Side-chain swaps in a minibinder against a Providencia DUF4265 domain-containing protein

Target sequence: MDNIYTFKASIVNCYTENDVVVIGVGDDPTSPQNYLILSRFDDGEVDDSIGIQTSLSEREYSNAIDKITLEKNTLKIEIKTDKIKDVSFSNILVYLNADHLNYSTLKEYIDTIFHDSSATVIIESF

Starting binder: MKKKISKKKIRKVIRYMIYLQMFPGLPVDPNEIVQKILDDDDDDDDDDDPEVVYDFFLALYEKWKKKNQ

The predicted pose of the binder on its target:
């Protein structure tokens, strides 16, 4: 089903602790309603579970991402067709409106999280 | 094993840490957060020691608090 989860993000945080690589994208630091968290263990080849969790549920869904696209002002995620029923949305569209966004760090974190995964990763220049 | 923390629980603690970092204005009750971490029914966490999970979260939380004082 075409259920698109969308919001405008003013927060993009990249964090690594205990070999867990995490990207957090949130709408408003003072009145939060929407966020997206992507995570994975970066300890080599032991854990291929790529986690996605949003403000719509406290549950983290494993290996549910079919495609992730990073553009200049947007982050797009497409959910695997066979996982849409479990996750309850097919697409995520985040408008990136963070001043001083560290695009190179965000690119590095996406590359690390999706390394050796079946998901399609598209990162546009600029 | 009973004194260990699973990778799933480590990931969950780290997810809460980035959530707190994104939204630093939210009121924070470490006991409530750890209770949610331990009570999540999506994980098969019979192997996790609640005391180890709490100590892990608190160590990270106290380190983060020192940076934000």
């Amino acid at each position: 089903m075409d259920n698109i989860y969308t919001f405008k993000a003013s927060i993009v945080n990249c964090y690594t602790e205990n070999d867990v690589v995490v990207i957090g994208v949130g709408d408003d630091p003072t009145s939060p309603q929407n966020y997206l968290i992507l995570s994975r263990f970066d300890d080599g080849e032991v854990d291929d579970s790529i986690g996605i969790q949003t403000s719509l549920s406290e549950r983290e869904y494993s290996n549910a991402i079919d495609k992730i696209t990073l553009e200049k002002n947007t982050l797009k995620i497409e959910i695997k067709t066979d996982k849409i029923k479990d996750v309850s949305f097919s697409n995520i569209l985040v408008y990136l409106n963070a001043d001083h966004l560290n695009y190179s760090t965000l690119k590095e974190y996406i590359d690390t999280i999706f390394h050796d995964s079946s998901a399609t990763v598209i990162i546009e220049s600029f | 094993m009973k004194k260990k923390i699973s990778k799933k629980k480590i990931r969950k603690v780290i997810r809460y840490m980035i959530y707190l970092q994104m939204f630093p204005g939210l009121p924070v009750d470490p006991n409530e957060i750890v209770q949610k971490i331990l009570d999540d029914d999506d994980d098969d966490d019979d192997d996790d020691d609640p005391e180890v999970v709490y100590d892990f979260f608190l160590a990270l939380y106290e380190k983060w608090k020192k940076k934000n004082q």

All structures and effects described here come from computation, not from experiment.

Q: Good or bad for binding: Q21→K with K63→R? The binder's Q21, in helix 1, rests against target Y15, and its K63, in helix 3, forms a salt bridge with target E17.

A: Neither, by prediction, so the starting design remains the baseline, the best so far. K21 keeps Y15 and adds a backbone hydrogen bond to target N13, while R63 preserves the bridge. Losses elsewhere, including binder K36's bridge to target E58, may offset the gain.

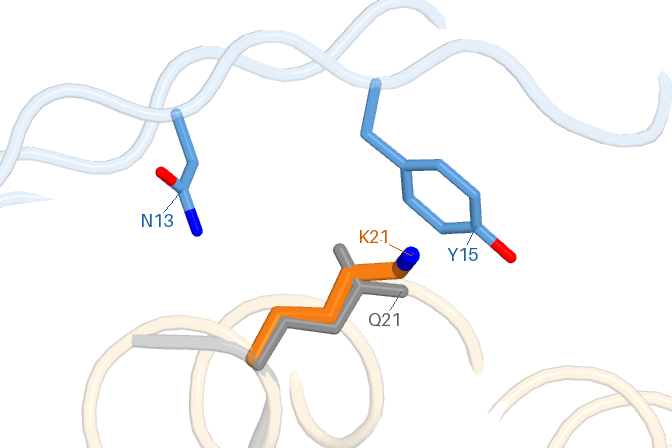
Q21→K beside target N13 and Y15, with the old side chain gray, the new one orange and target residues blue. Throughout, dashed lines are the polar contacts of just the one model drawn; some don't hold up in repeat predictions, and the text doesn't count them.

Q: Do Y19→F and M22→W reduce or raise affinity? In helix 1, Y19 touches target Y35, and M22 lies across target I11, N13, G24, V25, Y35 and I37.

A: They reduce predicted affinity. F19 touches Y35 and I37, but W22 moves toward target Y15 and V22, and the binder shifts. The bulky ring may not fit where flexible methionine lies.

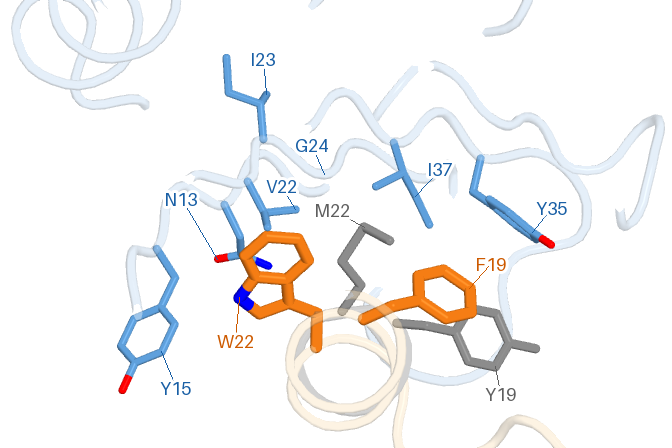
Y19→F and M22→W near target Y15, V22, Y35 and I37.

Q: Should I be worried or hopeful about R15→K with M22→W? R15, in helix 1, leans on target I37 and pairs with target E60, while M22 covers the strands around target G24.

A: Worried: binding is predicted to worsen greatly, and no reliable placement emerges. Tryptophan is again a suspect, though lysine's shorter reach could contribute.

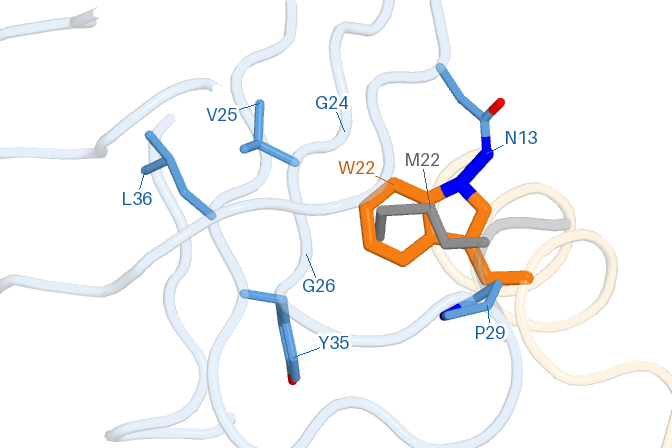
M22→W near target N13, G24, V25 and Y35.

Q: How would you characterise the impact of K7→R and K36→R on the bound state? K7, in helix 1, touches target F41 and bridges to D43; K36, in helix 2, bridges to target E58.

A: The modelled bound state is stabilised, and both swaps enter the baseline. R7 keeps the old contacts, reaches target E45, and engages D47 through a salt bridge and a hydrogen bond to its backbone. R36 retains E58. Arginine's broad, positive tip probably suits the acidic loop around D47, although neither swap is tested alone.

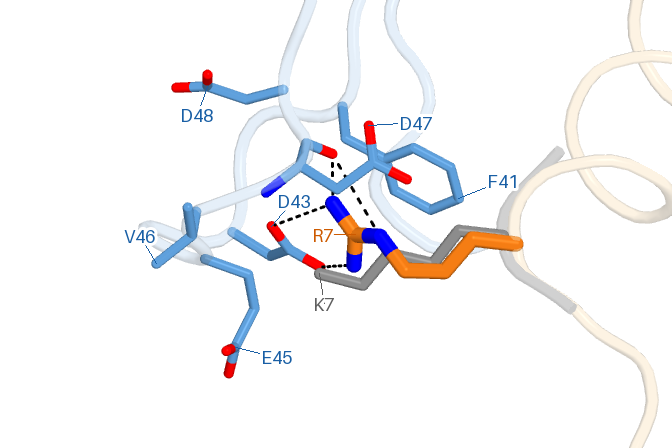
K7→R among target F41, D43, E45 and D47.

Q: Could you advise whether M22→I with L60→Y weakens or strengthens the grip? M22 spans the target strands from I11 to I37, and L60, in helix 3, touches target E17.

A: It greatly weakens the predicted grip, leaving no dependable pose. Branched isoleucine may fit the strands poorly, or tyrosine may crowd its neighbours.

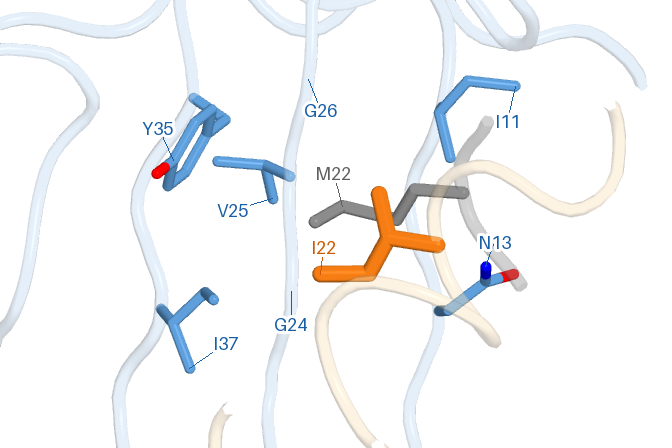
M22→I near target I11, G24, Y35 and I37.

Q: Is R7→V with F23→E harmful or helpful? R7 holds the target's acidic loop. F23, in the loop after helix 1, nestles among target I11, G26, D28, P29, P32 and Y35.

A: Very harmful, the prediction suggests, and the binder finds no clear position. Valine cannot form salt bridges, and glutamate is probably unwelcome on a largely nonpolar patch bordered by D28.

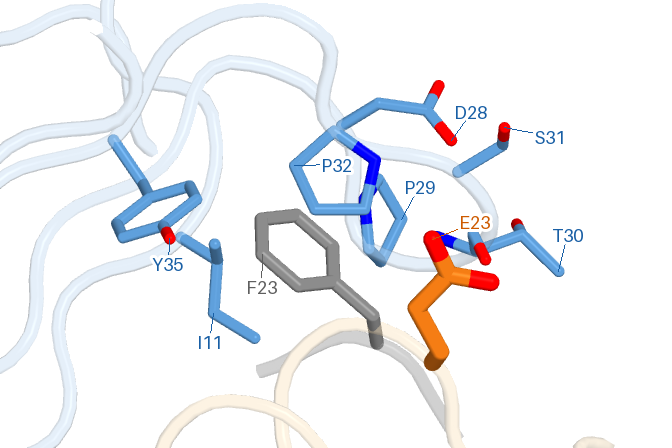
F23→E near target D28, P29, P32 and Y35.

Q: Good or bad for binding: R7→F with F56→N? R7 pairs with target D43 and D47, and F56, in helix 3, rests on target N18.

A: Very bad, as computed. The complex is too uncertain to read contacts from, but removing the charge facing those aspartates is a plausible cause.

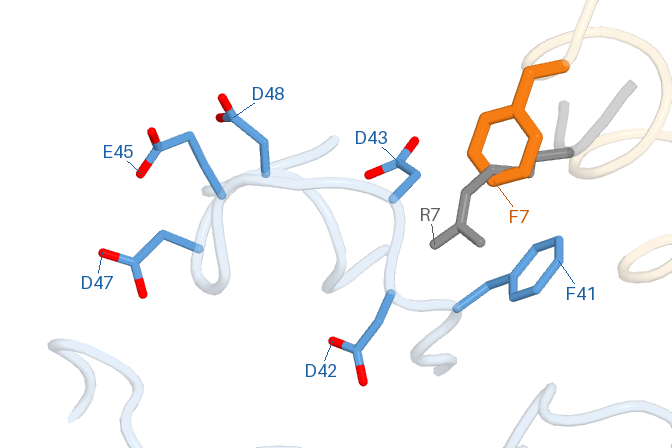
R7→F near target F41, D43 and D47.

Q: Do F23→R and F56→W reduce or raise affinity? F23 covers the patch around target P29, P32 and Y35, and F56 meets target N18.

A: They sharply reduce predicted affinity. R23 touches only P32, W56 stays on N18, and binder R7 loses target D47. A charged chain seems a poor substitute for a ring against prolines.

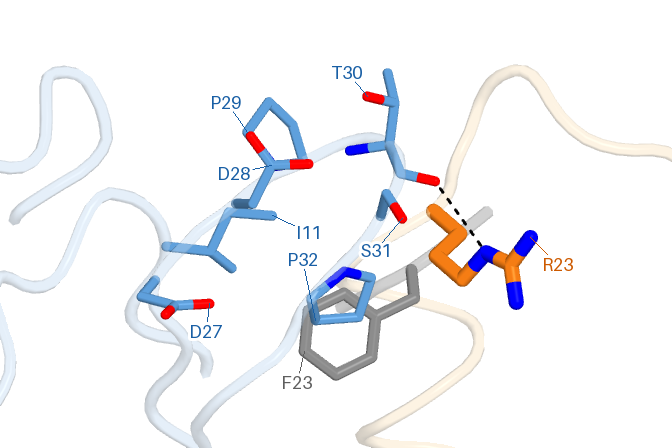
F23→R near target D28, P29 and P32.

Q: Should I be worried or hopeful about R7→Y with M22→E? R7 engages the target's acidic loop, and M22 lies among target I11, V25 and I37.

A: Worried: binding is expected to be far worse, with no trustworthy arrangement. The candidate probably suffers from removing a paired charge while pressing another against nonpolar surface.

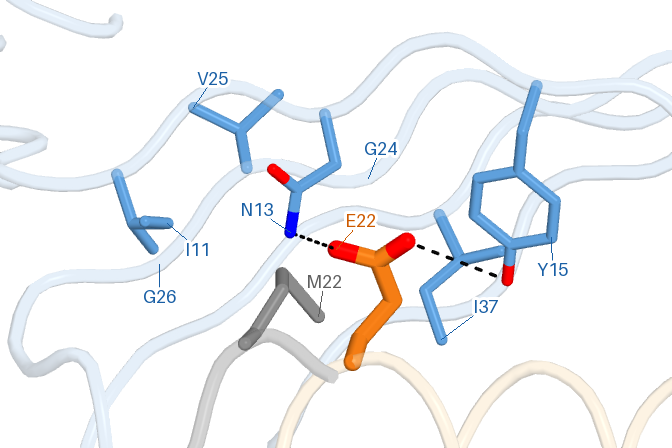
M22→E near target I11, G24, V25 and I37.

Q: How do R15→G and Q21→R affect the bound state? R15 contacts target I37 and E60, and Q21 touches target Y15.

A: The modelled bound state is strongly destabilised. G15 only grazes I37 and has no bridge to E60, while R21 keeps Y15. Glycine is the likelier cause, since it removes the side chain and can loosen a helix.

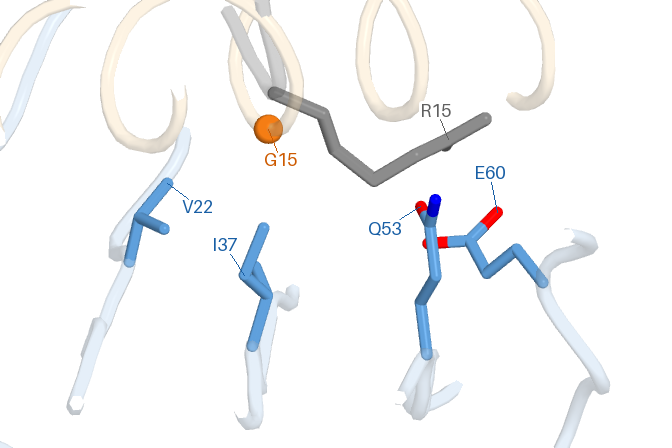
R15→G near target V22, I37, Q53 and E60.

Q: Would M22→R with F23→N weaken or strengthen the grip? Together these neighbours cover target I11, Y35 and the surface around them.

A: The computed grip weakens greatly, and no convincing pose remains. Polar replacements would presumably shed water here without finding compensating partners.

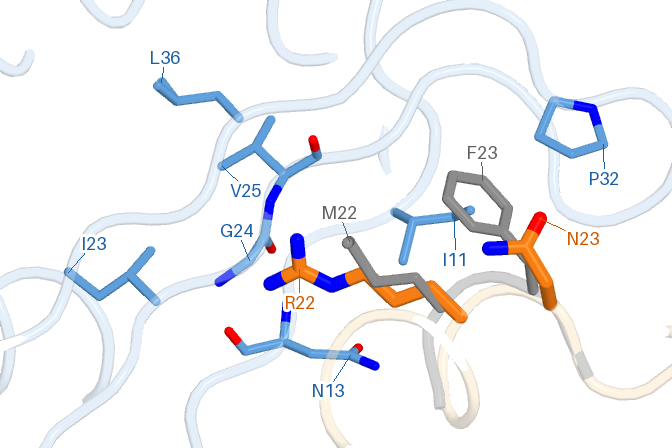
M22→R and F23→N laid onto the earlier design's pose, near target I11, G24 and P32.

Q: Is M22→Y with F23→W harmful or helpful? M22 lies over target G24 and V25, and F23 against target P29 and P32.

A: Apparently very harmful to predicted binding. With the placement unresolved, crowding by the larger rings is only a guess.

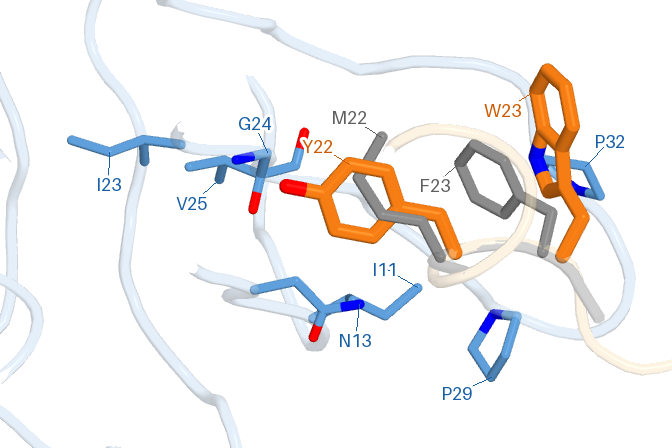
M22→Y and F23→W laid onto the earlier design's pose, near target G24, P29 and P32.

Q: Good or bad for binding: R11→L with I18→V, both in helix 1? R11 hydrogen-bonds to target S39 and S49, touches F41 and bridges to E60. I18 contacts target N13, Y15, V22, I23, G24 and I37.

A: Bad, by prediction. L11 touches target V20 and F41, V18 keeps only Y15 and V22, and binder R7 loses some loop contacts. Leucine's inability to replace arginine's polar bonds is a likely factor.

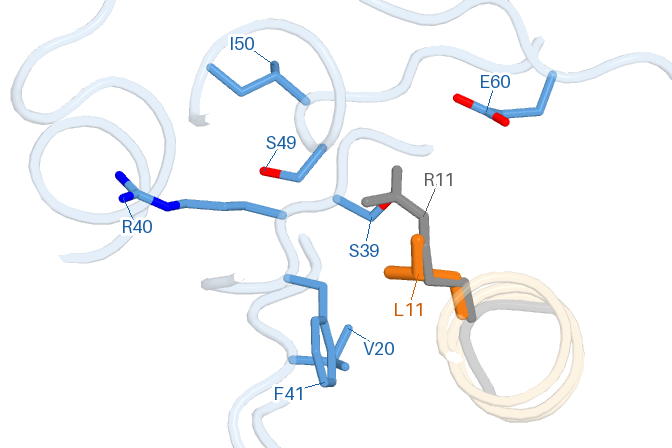
R11→L among target V20, S39, F41, S49 and E60.

Q: Do R11→T and M22→L reduce or raise affinity? R11 links target S39, S49 and E60, and M22 covers the strands around target G24.

A: They greatly reduce expected affinity, and the binder's position becomes uncertain. Threonine is probably too short for those partners, and leucine may not follow methionine's shape.

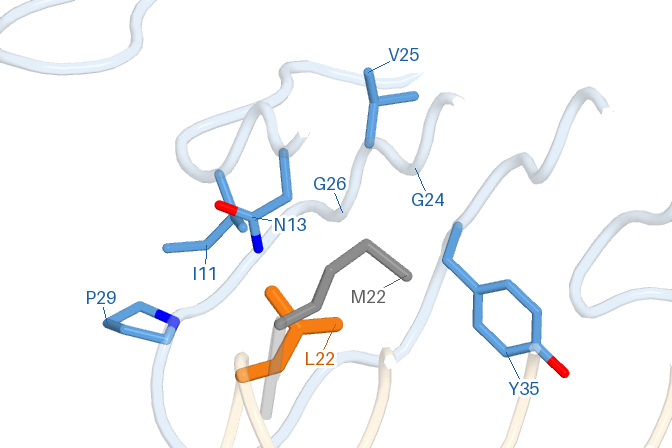
M22→L near target I11, G24, V25 and Y35.

Q: Should I be worried or hopeful about R7→H with R15→L? R7 bridges to target D43 and D47, and R15 to target E60.

A: Worried: predicted binding falls steeply. H7 touches D43 and L15 touches target V22 and E60, but neither forms a salt bridge. Contact without positive charge seems insufficient here.

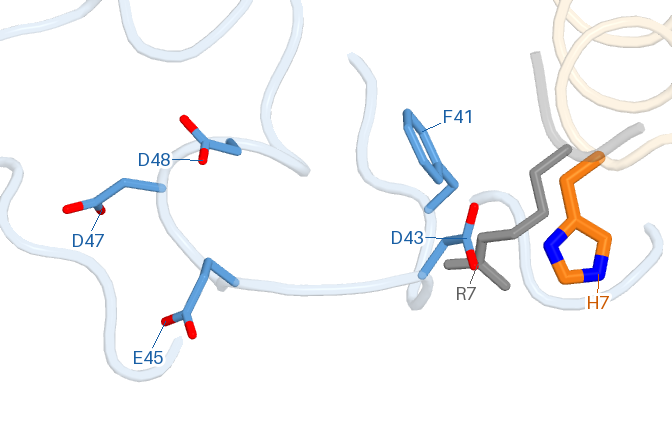
R7→H near target F41, D43 and D47.

Q: How would you characterise the impact of R11→K and I18→A on the bound state? R11 meets target S39, F41, S49 and E60, and I18 sits on the strands around target V22.

A: The modelled bound state is stabilised, and both swaps join the baseline. K11 keeps the E60 bridge, the bond to S49's backbone and contact with S39 and F41. A18 touches V22 and makes a backbone hydrogen bond to target N13. Binder R15 and Q21 gain hydrogen bonds to target Q53 and N13, respectively. The smaller pair may let helix 1 settle more snugly without losing charge.

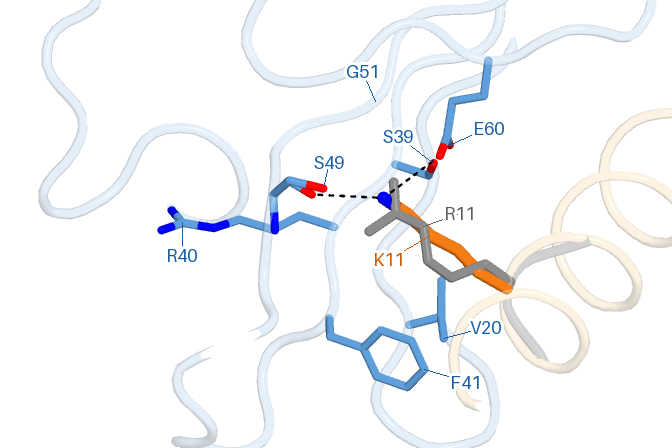
R11→K among target S39, F41, S49 and E60.

Q: Could you advise whether R15→V with F23→H weakens or strengthens the grip? R15 now contacts target I37, S39, Q53 and E60, and F23 covers the target's proline patch.

A: It weakens the predicted grip considerably. V15 merely touches E60, H23 keeps only target P32 and Y35, and binder R7 loses some loop contacts. Losing R15's polar bonds probably matters.

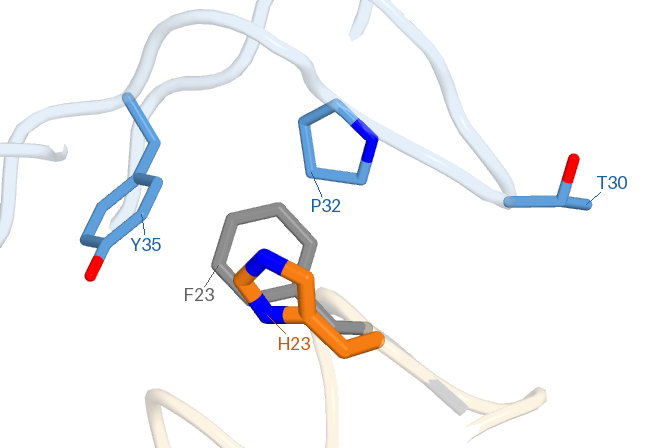
F23→H near target T30, P32 and Y35, with the old binder laid onto the new pose.

Q: Is K11→L with F56→L harmful or helpful? K11 bonds to target S49 and E60, and F56 rests on target N18.

A: Very harmful, as modelled. L11 again trades polar bonds for contact with target V20 and F41, and L56 hardly reaches N18. Position 11 appears to need its charge, though both swaps may contribute.

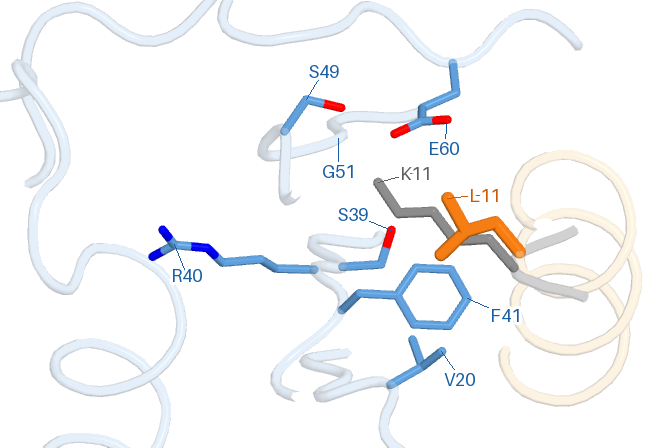
K11→L among target V20, F41, S49 and E60.

Q: Good or bad for binding: F23→H with V52→A? F23 occupies the target's proline patch, while V52, in helix 3, has no lasting target contact.

A: Neither, by prediction, and the baseline stands. H23 lies against target P29 and P32, and A52 still makes no steady contact. Histidine's ring seems tolerable, which points to R15→V as the main cost in the earlier histidine candidate.

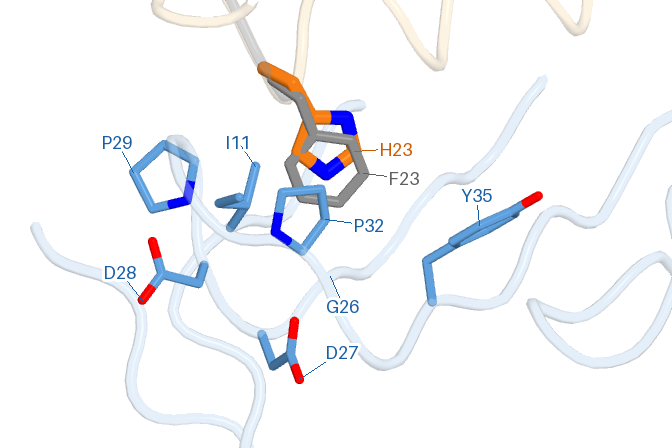
F23→H near target I11, P29, P32 and Y35.

Q: Which design comes out best overall?

A: The one carrying K7→R, R11→K, I18→A and K36→R, which is predicted to bind far better than the start, with a confidently modelled interface.

Final binder: MKKKISRKKIKKVIRYMAYLQMFPGLPVDPNEIVQRILDDDDDDDDDDDPEVVYDFFLALYEKWKKKNQ

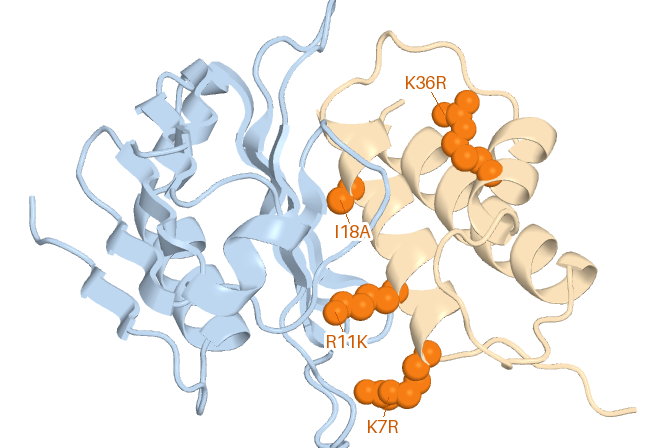
The whole final complex, with the target pale blue, the binder pale orange and side chains that differ from the start as orange spheres.

Q: What does this target want from a binder?

A: The predictions favor long, positive side chains along helix 1: arginine at 7 for target D43 and D47, lysine at 11 for target S49 and E60, and arginine at 15 for target Q53 and E60. Helix 2 adds R36 against target E58. They also favor a small alanine at 18, at least alongside K11, flexible methionine at 22 across the strands, and a modest ring at 23 against the prolines, with histidine apparently able to replace phenylalanine.

They disfavor removing the charge at binder positions 7, 11 or 15, replacing M22 with any residue tried, and putting a charge at 23. Candidates that replace F56 also fare poorly. Because the swaps come in pairs, each single-position preference remains an inference.